Engineer: The target is an archaeal PaaI family thioesterase, with this sequence: MDRDAILARMSDDAKPYIDAIVDMYEAPFARYIGIEIESLEKDRAVCSLELRPELMNSMGRGHGGAVYALIDHTFAIACNMSHPSTGQSNNVVFYRPASGKLTAVCVPINRSRSLEMYDVRVLNGEGKLVASSTCTAFVLRSE

The starting nanobody is: EVQLVESGGGLVQAGGSLRLSCVASGITLDTFENAWYRQPPGNERDWVATIIIGTTVAADSVKGRFTVSRDNAKNTLYLQMNSLEPEDTATYYCWDEDNDIWGQGTLVTVSS

Predicted starting complex, target first:
């Protein structure tokens, strides 16, 4: 999707950060995996991934690595939107086999001076939880 | 007693709007995740929309037309349904993830 399509998915409070969002969206790995933006609010992101045959594991289900990529990218958008940070940890739990269109929802759950914690949930097309993660970002400058 | 009670269903013409409410008692909806599902006549229950700590996601079939929201002061989950189509005809259920409970449902019928 282009810049205007991304803007159309952003709430007003997220729009000031469009340049950072476009840069992250255009990351070569994200484009190779096929991660798309569904909606953005300040420091919150919803992304999706349509699972294709190249992203399957040996059992014909969505590869855990593809689900992880969706989680990590969605988290990266949220935690780097309004200020630079670096991912410190992602603690991922898988609940269900992944298939079809997956949607990841990333929201902040705690903030200290140097650390921010986010919750990421991955839903399938039936709204059922496929995976969850607690993600911690280290803020690269104090606020 | 923990319950979820949906209301606001009814008969509406295609293109119309309805707002559904789901009032919780015995629990606080100030929880992590709440959702709406629907069951069309003779079919399986389908996901409609989910709210997670103020951020929302909707199924593709209703995206842009339906909006889920939550009013914690009133302990109520809402579904605003706009641009209704006959295919939206279903019994609508609210769901609370924390307690894994469902409401009794409210029927929405959309006529052409």
């Amino acid at each position: 999707m282009d810049r205007d399509a991304i803007l159309a998915r952003m709430s007003d409070d997220a729009k000031p950060y469009i340049d950072a969002i476009v840069d992250m969206y255009e990351a070569p790995f994200a484009r190779y995996i096929g991660i798309e933006i569904e909606s953005l609010e300040k420091d919150r992101a919803v992304c999706s991934l349509e699972l294709r045959p190249e992203l399957m594991n040996s059992m014909g289900r969505g590869h855990g690595g593809a689900v992880y990529a969706l989680i990590d990218h969605t988290f990266a958008i949220a935690c780097n939107m309004s200020h630079p940070s670096t991912g410190q940890s992602n603690n991922v739990v898988f609940y269900r086999p992944a298939s079809g269109k997956l949607t990841a929802v990333c929201v902040p759950i705690n903030r200290s001076r140097s650390l921010e914690m986010y919750d990421v949930r991955v839903l399938n097309g039936e709204g059922k939880l496929v995976a969850s993660s607690t993600c911690t970002a280290f803020v690269l400058r104090s606020e | 007693e923990v319950q979820l009670v949906e209301s606001g269903g009814g008969l509406v013409q295609a293109g119309g709007s309805l707002r559904l409410s789901c009032v919780a008692s015995g629990i606080t909806l100030d929880t992590f995740e709440n959702a709406w599902y629907r069951q069309p006549p003779g079919n399986e229950r389908d996901w409609v929309a989910t709210i997670i700590i103020g951020t929302t996601v909707a199924a593709d079939s209703v995206k842009g037309r339906f909006t889920v929201s939550r009013d914690n002061a009133k302990n109520t989950l809402y579904l605003q349904m706009n641009s209704l189509e006959p295919e939206d005809t279903a019994t609508y259920y609210c769901w609370d993830e924390d307690n894994d409970i469902w409401g009794q449902g409210t029927l929405v019928t959309v006529s052409s």

Analyst: The structures and rankings are all predictions, with no measured affinities behind them.

Engineer: Numbering sequentially along each chain, what do G54L and V57I do in the nanobody's CDR2?

Analyst: The variant scores far below the starting design, which remains the baseline. Gly54 only grazes the target's Glu41 and Arg44, and Val57 rests on its Thr103 and Val105. With both enlarged, no reliable binding pose emerges, so the cause is unclear.

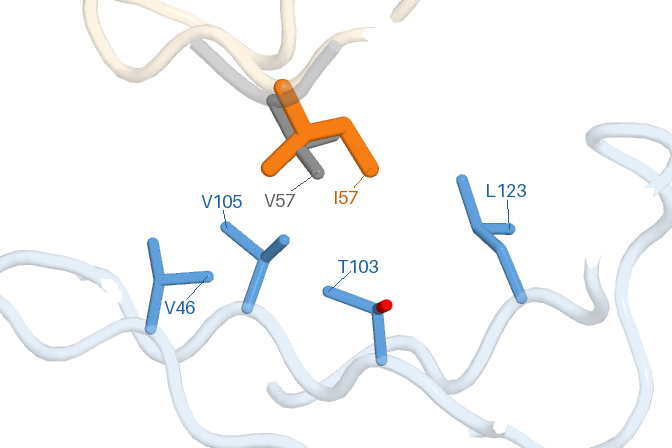
V57I near target Val46, Thr103, Val105 and Leu123, with the old side chain gray, the new one orange and the target's residues blue. In every panel, a dashed line is a polar contact in that particular model; the description keeps to bonds found in a majority of the models.

Engineer: What about F32D, in CDR1?

Analyst: It far outperforms the baseline in silico and replaces it. Phe32 lies against the target's Arg121, whereas Asp32 forms a salt bridge with it, taking over from the binder's Glu33. The binder's Ile53 loses a backbone hydrogen bond to target Arg44 but gains contact with Val105, Asp119 and Arg121. The charge pairing and this resettling of CDR2 probably both contribute.

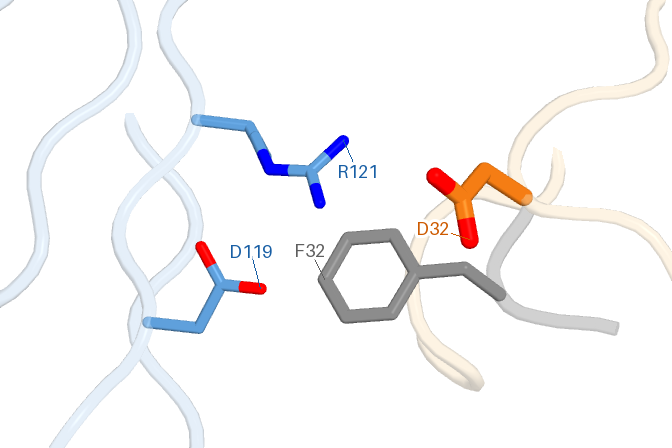
F32D with target Asp119 and Arg121.

Engineer: How does T50L fare in CDR2?

Analyst: It ranks lower, so Thr50 stays. Both side chains touch the target's Leu123. Framework Trp47 gains a hydrogen bond to the backbone of target Gly125, but Asp32 loses its salt bridge. The larger leucine may shift the binder enough to separate that charge pair.

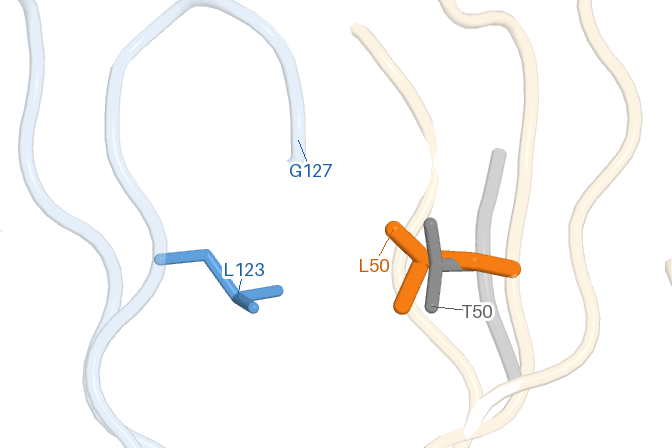
T50L with target Leu123 and Gly127.

Engineer: And I53V with V57I, both in CDR2?

Analyst: That pair falls far below the baseline. Ile53 covers the target's Val105, Val107, Asp119 and Arg121, while the shorter valine offers only a backbone hydrogen bond to Arg44. Ile57 adds target Val105 and Leu123 to its contacts, and Glu33 pairs with Arg121 again. Lost packing at 53 is a plausible cause, though V57I also features in the failed pose earlier.

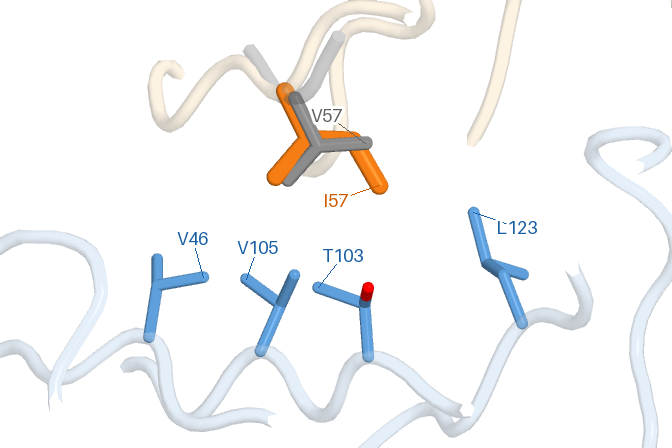
V57I with target Val46, Thr103, Val105 and Leu123.

Engineer: What happens with T50I and I52F in the same loop?

Analyst: They rank much lower. In the baseline, Thr50 meets the target's Leu123 and Ile52 its Arg121. The variant has no dependable pose. Two bulkier side chains might crowd this surface, but there are no contacts to confirm that.

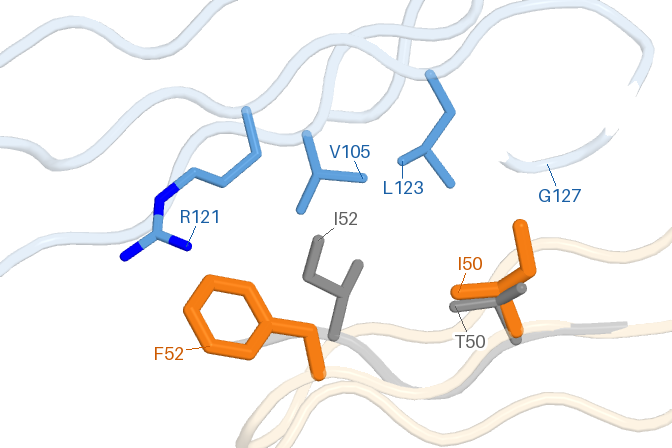
T50I and I52F laid onto the baseline's pose, with target Val105, Arg121, Leu123 and Gly127.

Engineer: Suppose the edits are I53L and G54D.

Analyst: Then the design underperforms badly in silico. Leu53 keeps only target Val107 from isoleucine's broad patch, so where the side chain branches may matter. Asp54 merely brushes the target's Glu41 and Arg44, where glycine has no lasting contact. Asp32 cedes its salt bridge to Glu33, and framework Tyr37 loses a hydrogen bond to the backbone of target Glu126. Either edit could be responsible.

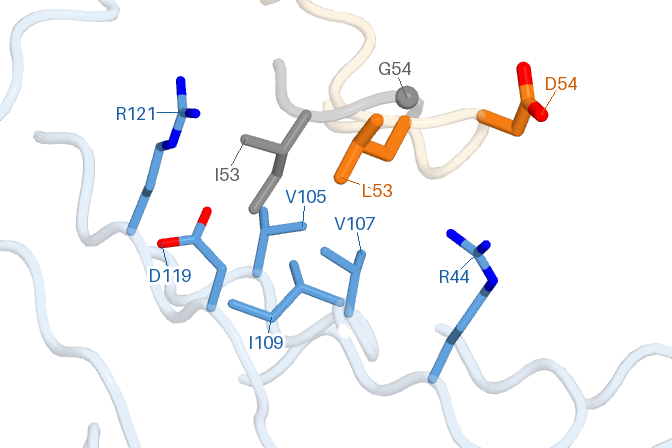
I53L and G54D with target Arg44, Val105, Val107, Ile109, Asp119 and Arg121.

Engineer: How about E33Q in CDR1 with T56P in CDR2?

Analyst: This scores above the baseline, and both edits carry forward. Glu33 only skims the target's Leu123 and Gly127, but Gln33 hydrogen-bonds to the Gly127 backbone. An amide can donate to a carbonyl, which a carboxylate cannot. Ile52 also reaches Leu123. Position 56 has no regular target contact before or after; proline may stiffen the loop, but its share is unknown.

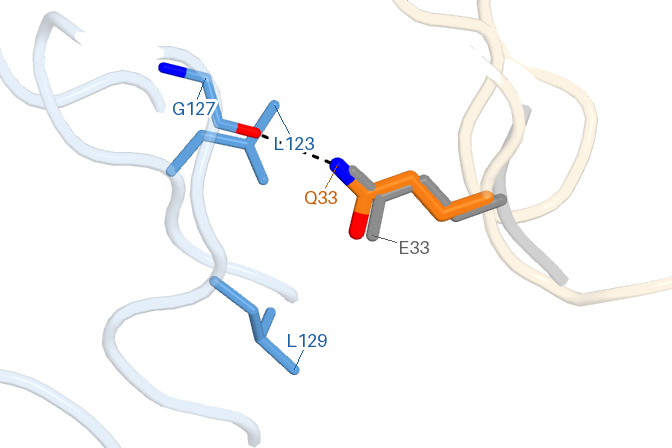
E33Q with target Leu123, Gly127 and Leu129.

Engineer: What comes of N34L in CDR1 and E97A in CDR3?

Analyst: The pair ranks higher and joins the baseline. Neither position holds a contact with the target, before or after. The visible change is that the binder's Trp95 now leans on target Lys128. The effect seems indirect, and the contacts don't show which edit produces it.

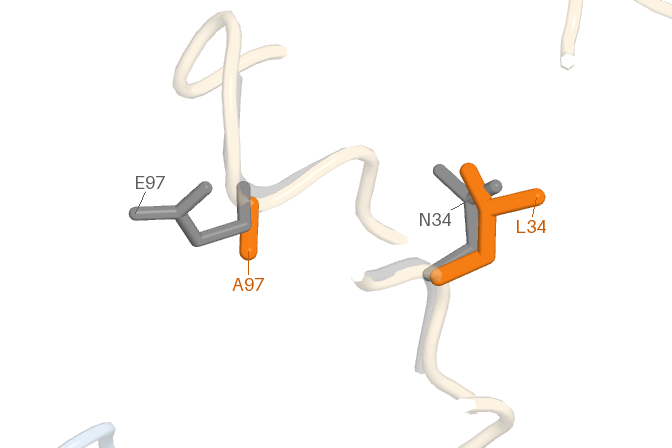
N34L and E97A, with no target residue close enough to draw.

Engineer: And I52Y alone?

Analyst: It underperforms the baseline in silico. Ile52 touches the target's Val105, Arg121 and Leu123. Tyrosine trades Leu123 for Val107 and Asp119, hydrogen-bonding to the latter. However, Asp32 loses its salt bridge, and Gln33 switches its hydrogen bond from Gly127 to Arg121. The ring appears to gain its contacts at the expense of CDR1's.

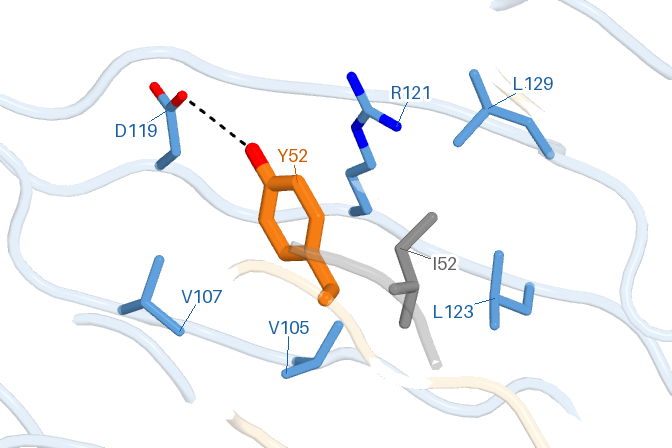
I52Y with target Val105, Val107, Asp119, Arg121, Leu123 and Leu129.

Engineer: What does the round with D32L and I52V give?

Analyst: A design that scores below the baseline. Leu32 cannot form a salt bridge and hardly reaches the target's Arg121. The smaller Val52 keeps Val105 and Arg121 but lets go of Leu123, and Trp95 leaves target Lys128. Losing the charge pair is the likeliest cost, though the two edits aren't separated.

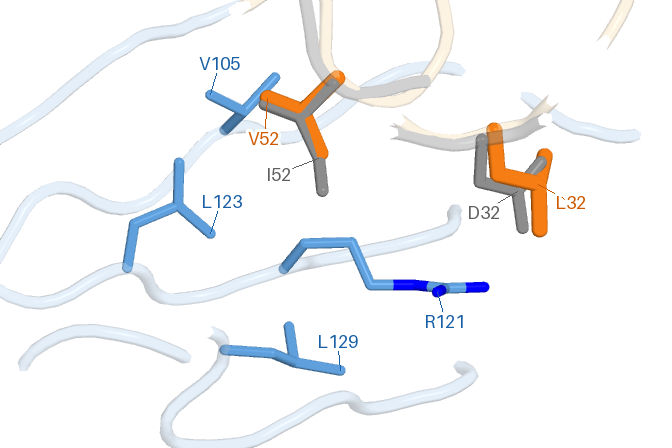
D32L and I52V with target Val105, Arg121, Leu123 and Leu129.

Engineer: What if CDR2 takes two aromatics, I53F and T55Y?

Analyst: The result ranks far lower. Phe53 retains the target's Val107, Asp119 and Arg121 but loses Val105. Thr55 touches just Val105, while Tyr55 also spreads over target Glu41 and Val46 and hydrogen-bonds to Ser39. The rings may fit these strands poorly, although the contacts alone don't explain so large a drop.

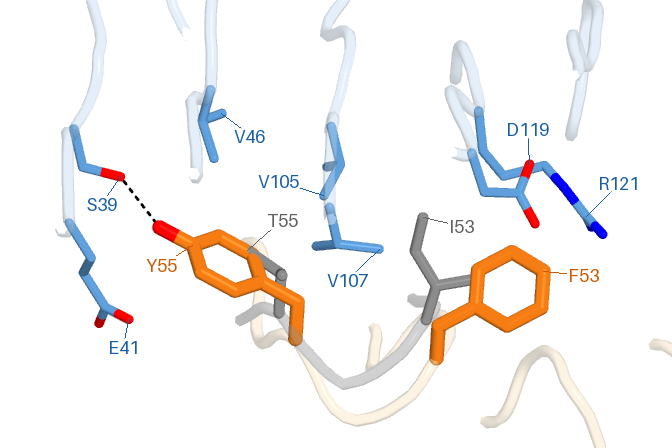
I53F and T55Y with target Ser39, Glu41, Val46, Val105, Val107, Asp119 and Arg121.

Engineer: How do T31S in CDR1 and T55V in CDR2 compare?

Analyst: They outperform the baseline in silico, and both are kept. Position 31 makes no consistent target contact as either residue. Val55 sits on the target's Val105 as threonine does, while Ile52 slips off Leu123. Replacing a hydroxyl with a methyl plausibly suits that nonpolar spot without adding bulk, but serine may contribute too.

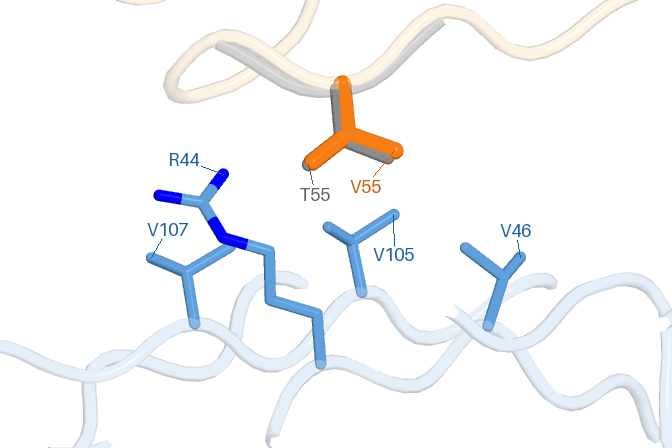
T55V with target Arg44, Val46, Val105 and Val107.

Engineer: And V55W together with V57L?

Analyst: Those score below the baseline. Trp55 extends from the target's Val105 to Ser39, Glu41, Arg44 and Val46, and Leu57 adds Val46 and Val105 to Thr103. Ile52 regains Leu123, but Thr50 loses it, and framework Asp60 no longer nestles against target Lys101. The added bulk may lever neighboring parts of the binder away.

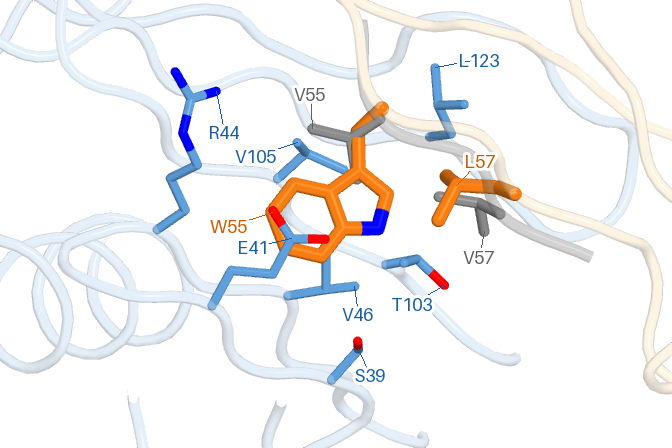
V55W and V57L with target Ser39, Glu41, Arg44, Val46, Thr103, Val105 and Leu123.

Engineer: What about two asparagines, T50N and I53N?

Analyst: In silico, they underperform by a wide margin. Asn50 largely withdraws from the target's Leu123. Asn53 hydrogen-bonds to target Asp119 and still touches Val107, but gives up Val105 and Arg121. Gln33 also loses its bond to Gly127, and Val57 leaves Thr103. The amides seem a poor match for the target's leucine and valines.

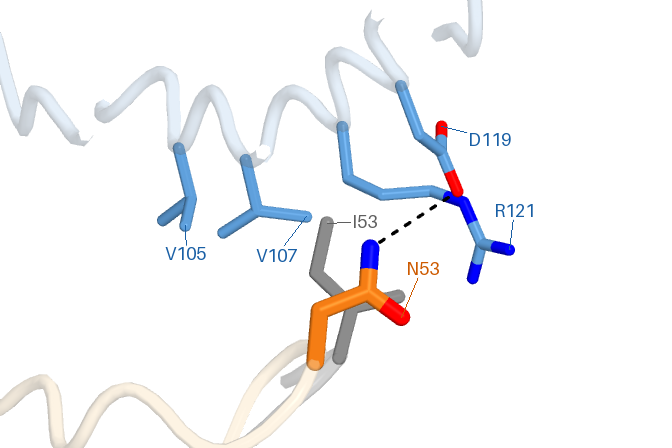
I53N with target Val105, Val107, Asp119 and Arg121.

Engineer: Where do Q33H and I52L land?

Analyst: About level with the baseline, which stays unchanged. His33 preserves the hydrogen bond to the target's Gly127 backbone. Leu52 keeps Val105 and Arg121 and adds Leu123, which Trp47 now touches too. Similar chemistry at both positions probably explains the tie.

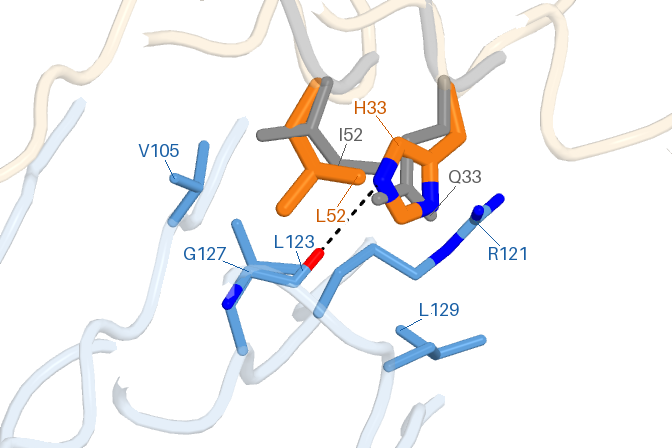
Q33H and I52L with target Val105, Arg121, Leu123, Gly127 and Leu129.

Engineer: Which design is best overall?

Analyst: The one carrying T31S, F32D, E33Q, N34L, T55V, T56P and E97A. It ranks far higher than the start, with a confidently predicted interface: EVQLVESGGGLVQAGGSLRLSCVASGITLDSDQLAWYRQPPGNERDWVATIIIGVPVAADSVKGRFTVSRDNAKNTLYLQMNSLEPEDTATYYCWDADNDIWGQGTLVTVSS

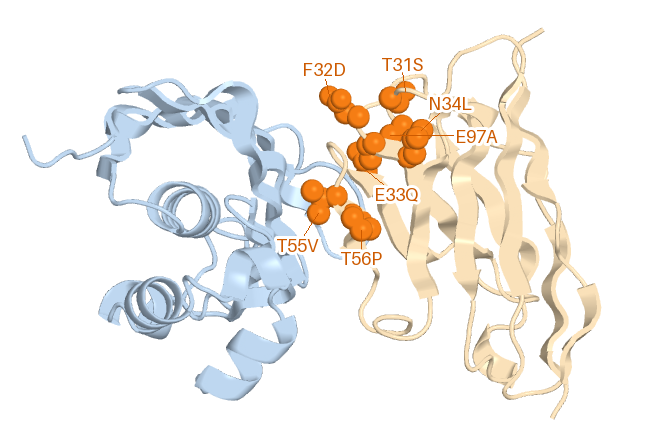
The final complex, with the target pale blue, the binder pale orange and side chains that differ from the start as orange spheres.

Engineer: So what does this target want from a binder?

Analyst: The predictions favor aspartate at binder position 32, paired with target Arg121, and a neutral hydrogen-bonding side chain at 33 for the Gly127 backbone. Across the target's Thr103, Val105, Val107 and Leu123, they favor modest, mostly nonpolar side chains: threonine at 50, isoleucine or perhaps leucine at 52, isoleucine at 53, and valine at 55 and 57.

Around that core, the binder's Tyr37 and Trp47 hold the target's Glu126 and Gly127, and Trp95 meets Lys128. Its Asp60 and Lys63 form salt bridges with target Lys101 and Glu38. No round edits these positions.

The things to avoid are aromatic bulk in CDR2, replacing Ile53, and disturbing the Asp32 salt bridge. Each accompanies lower rankings, often in paired edits, and extra contacts alone do not ensure better predicted binding.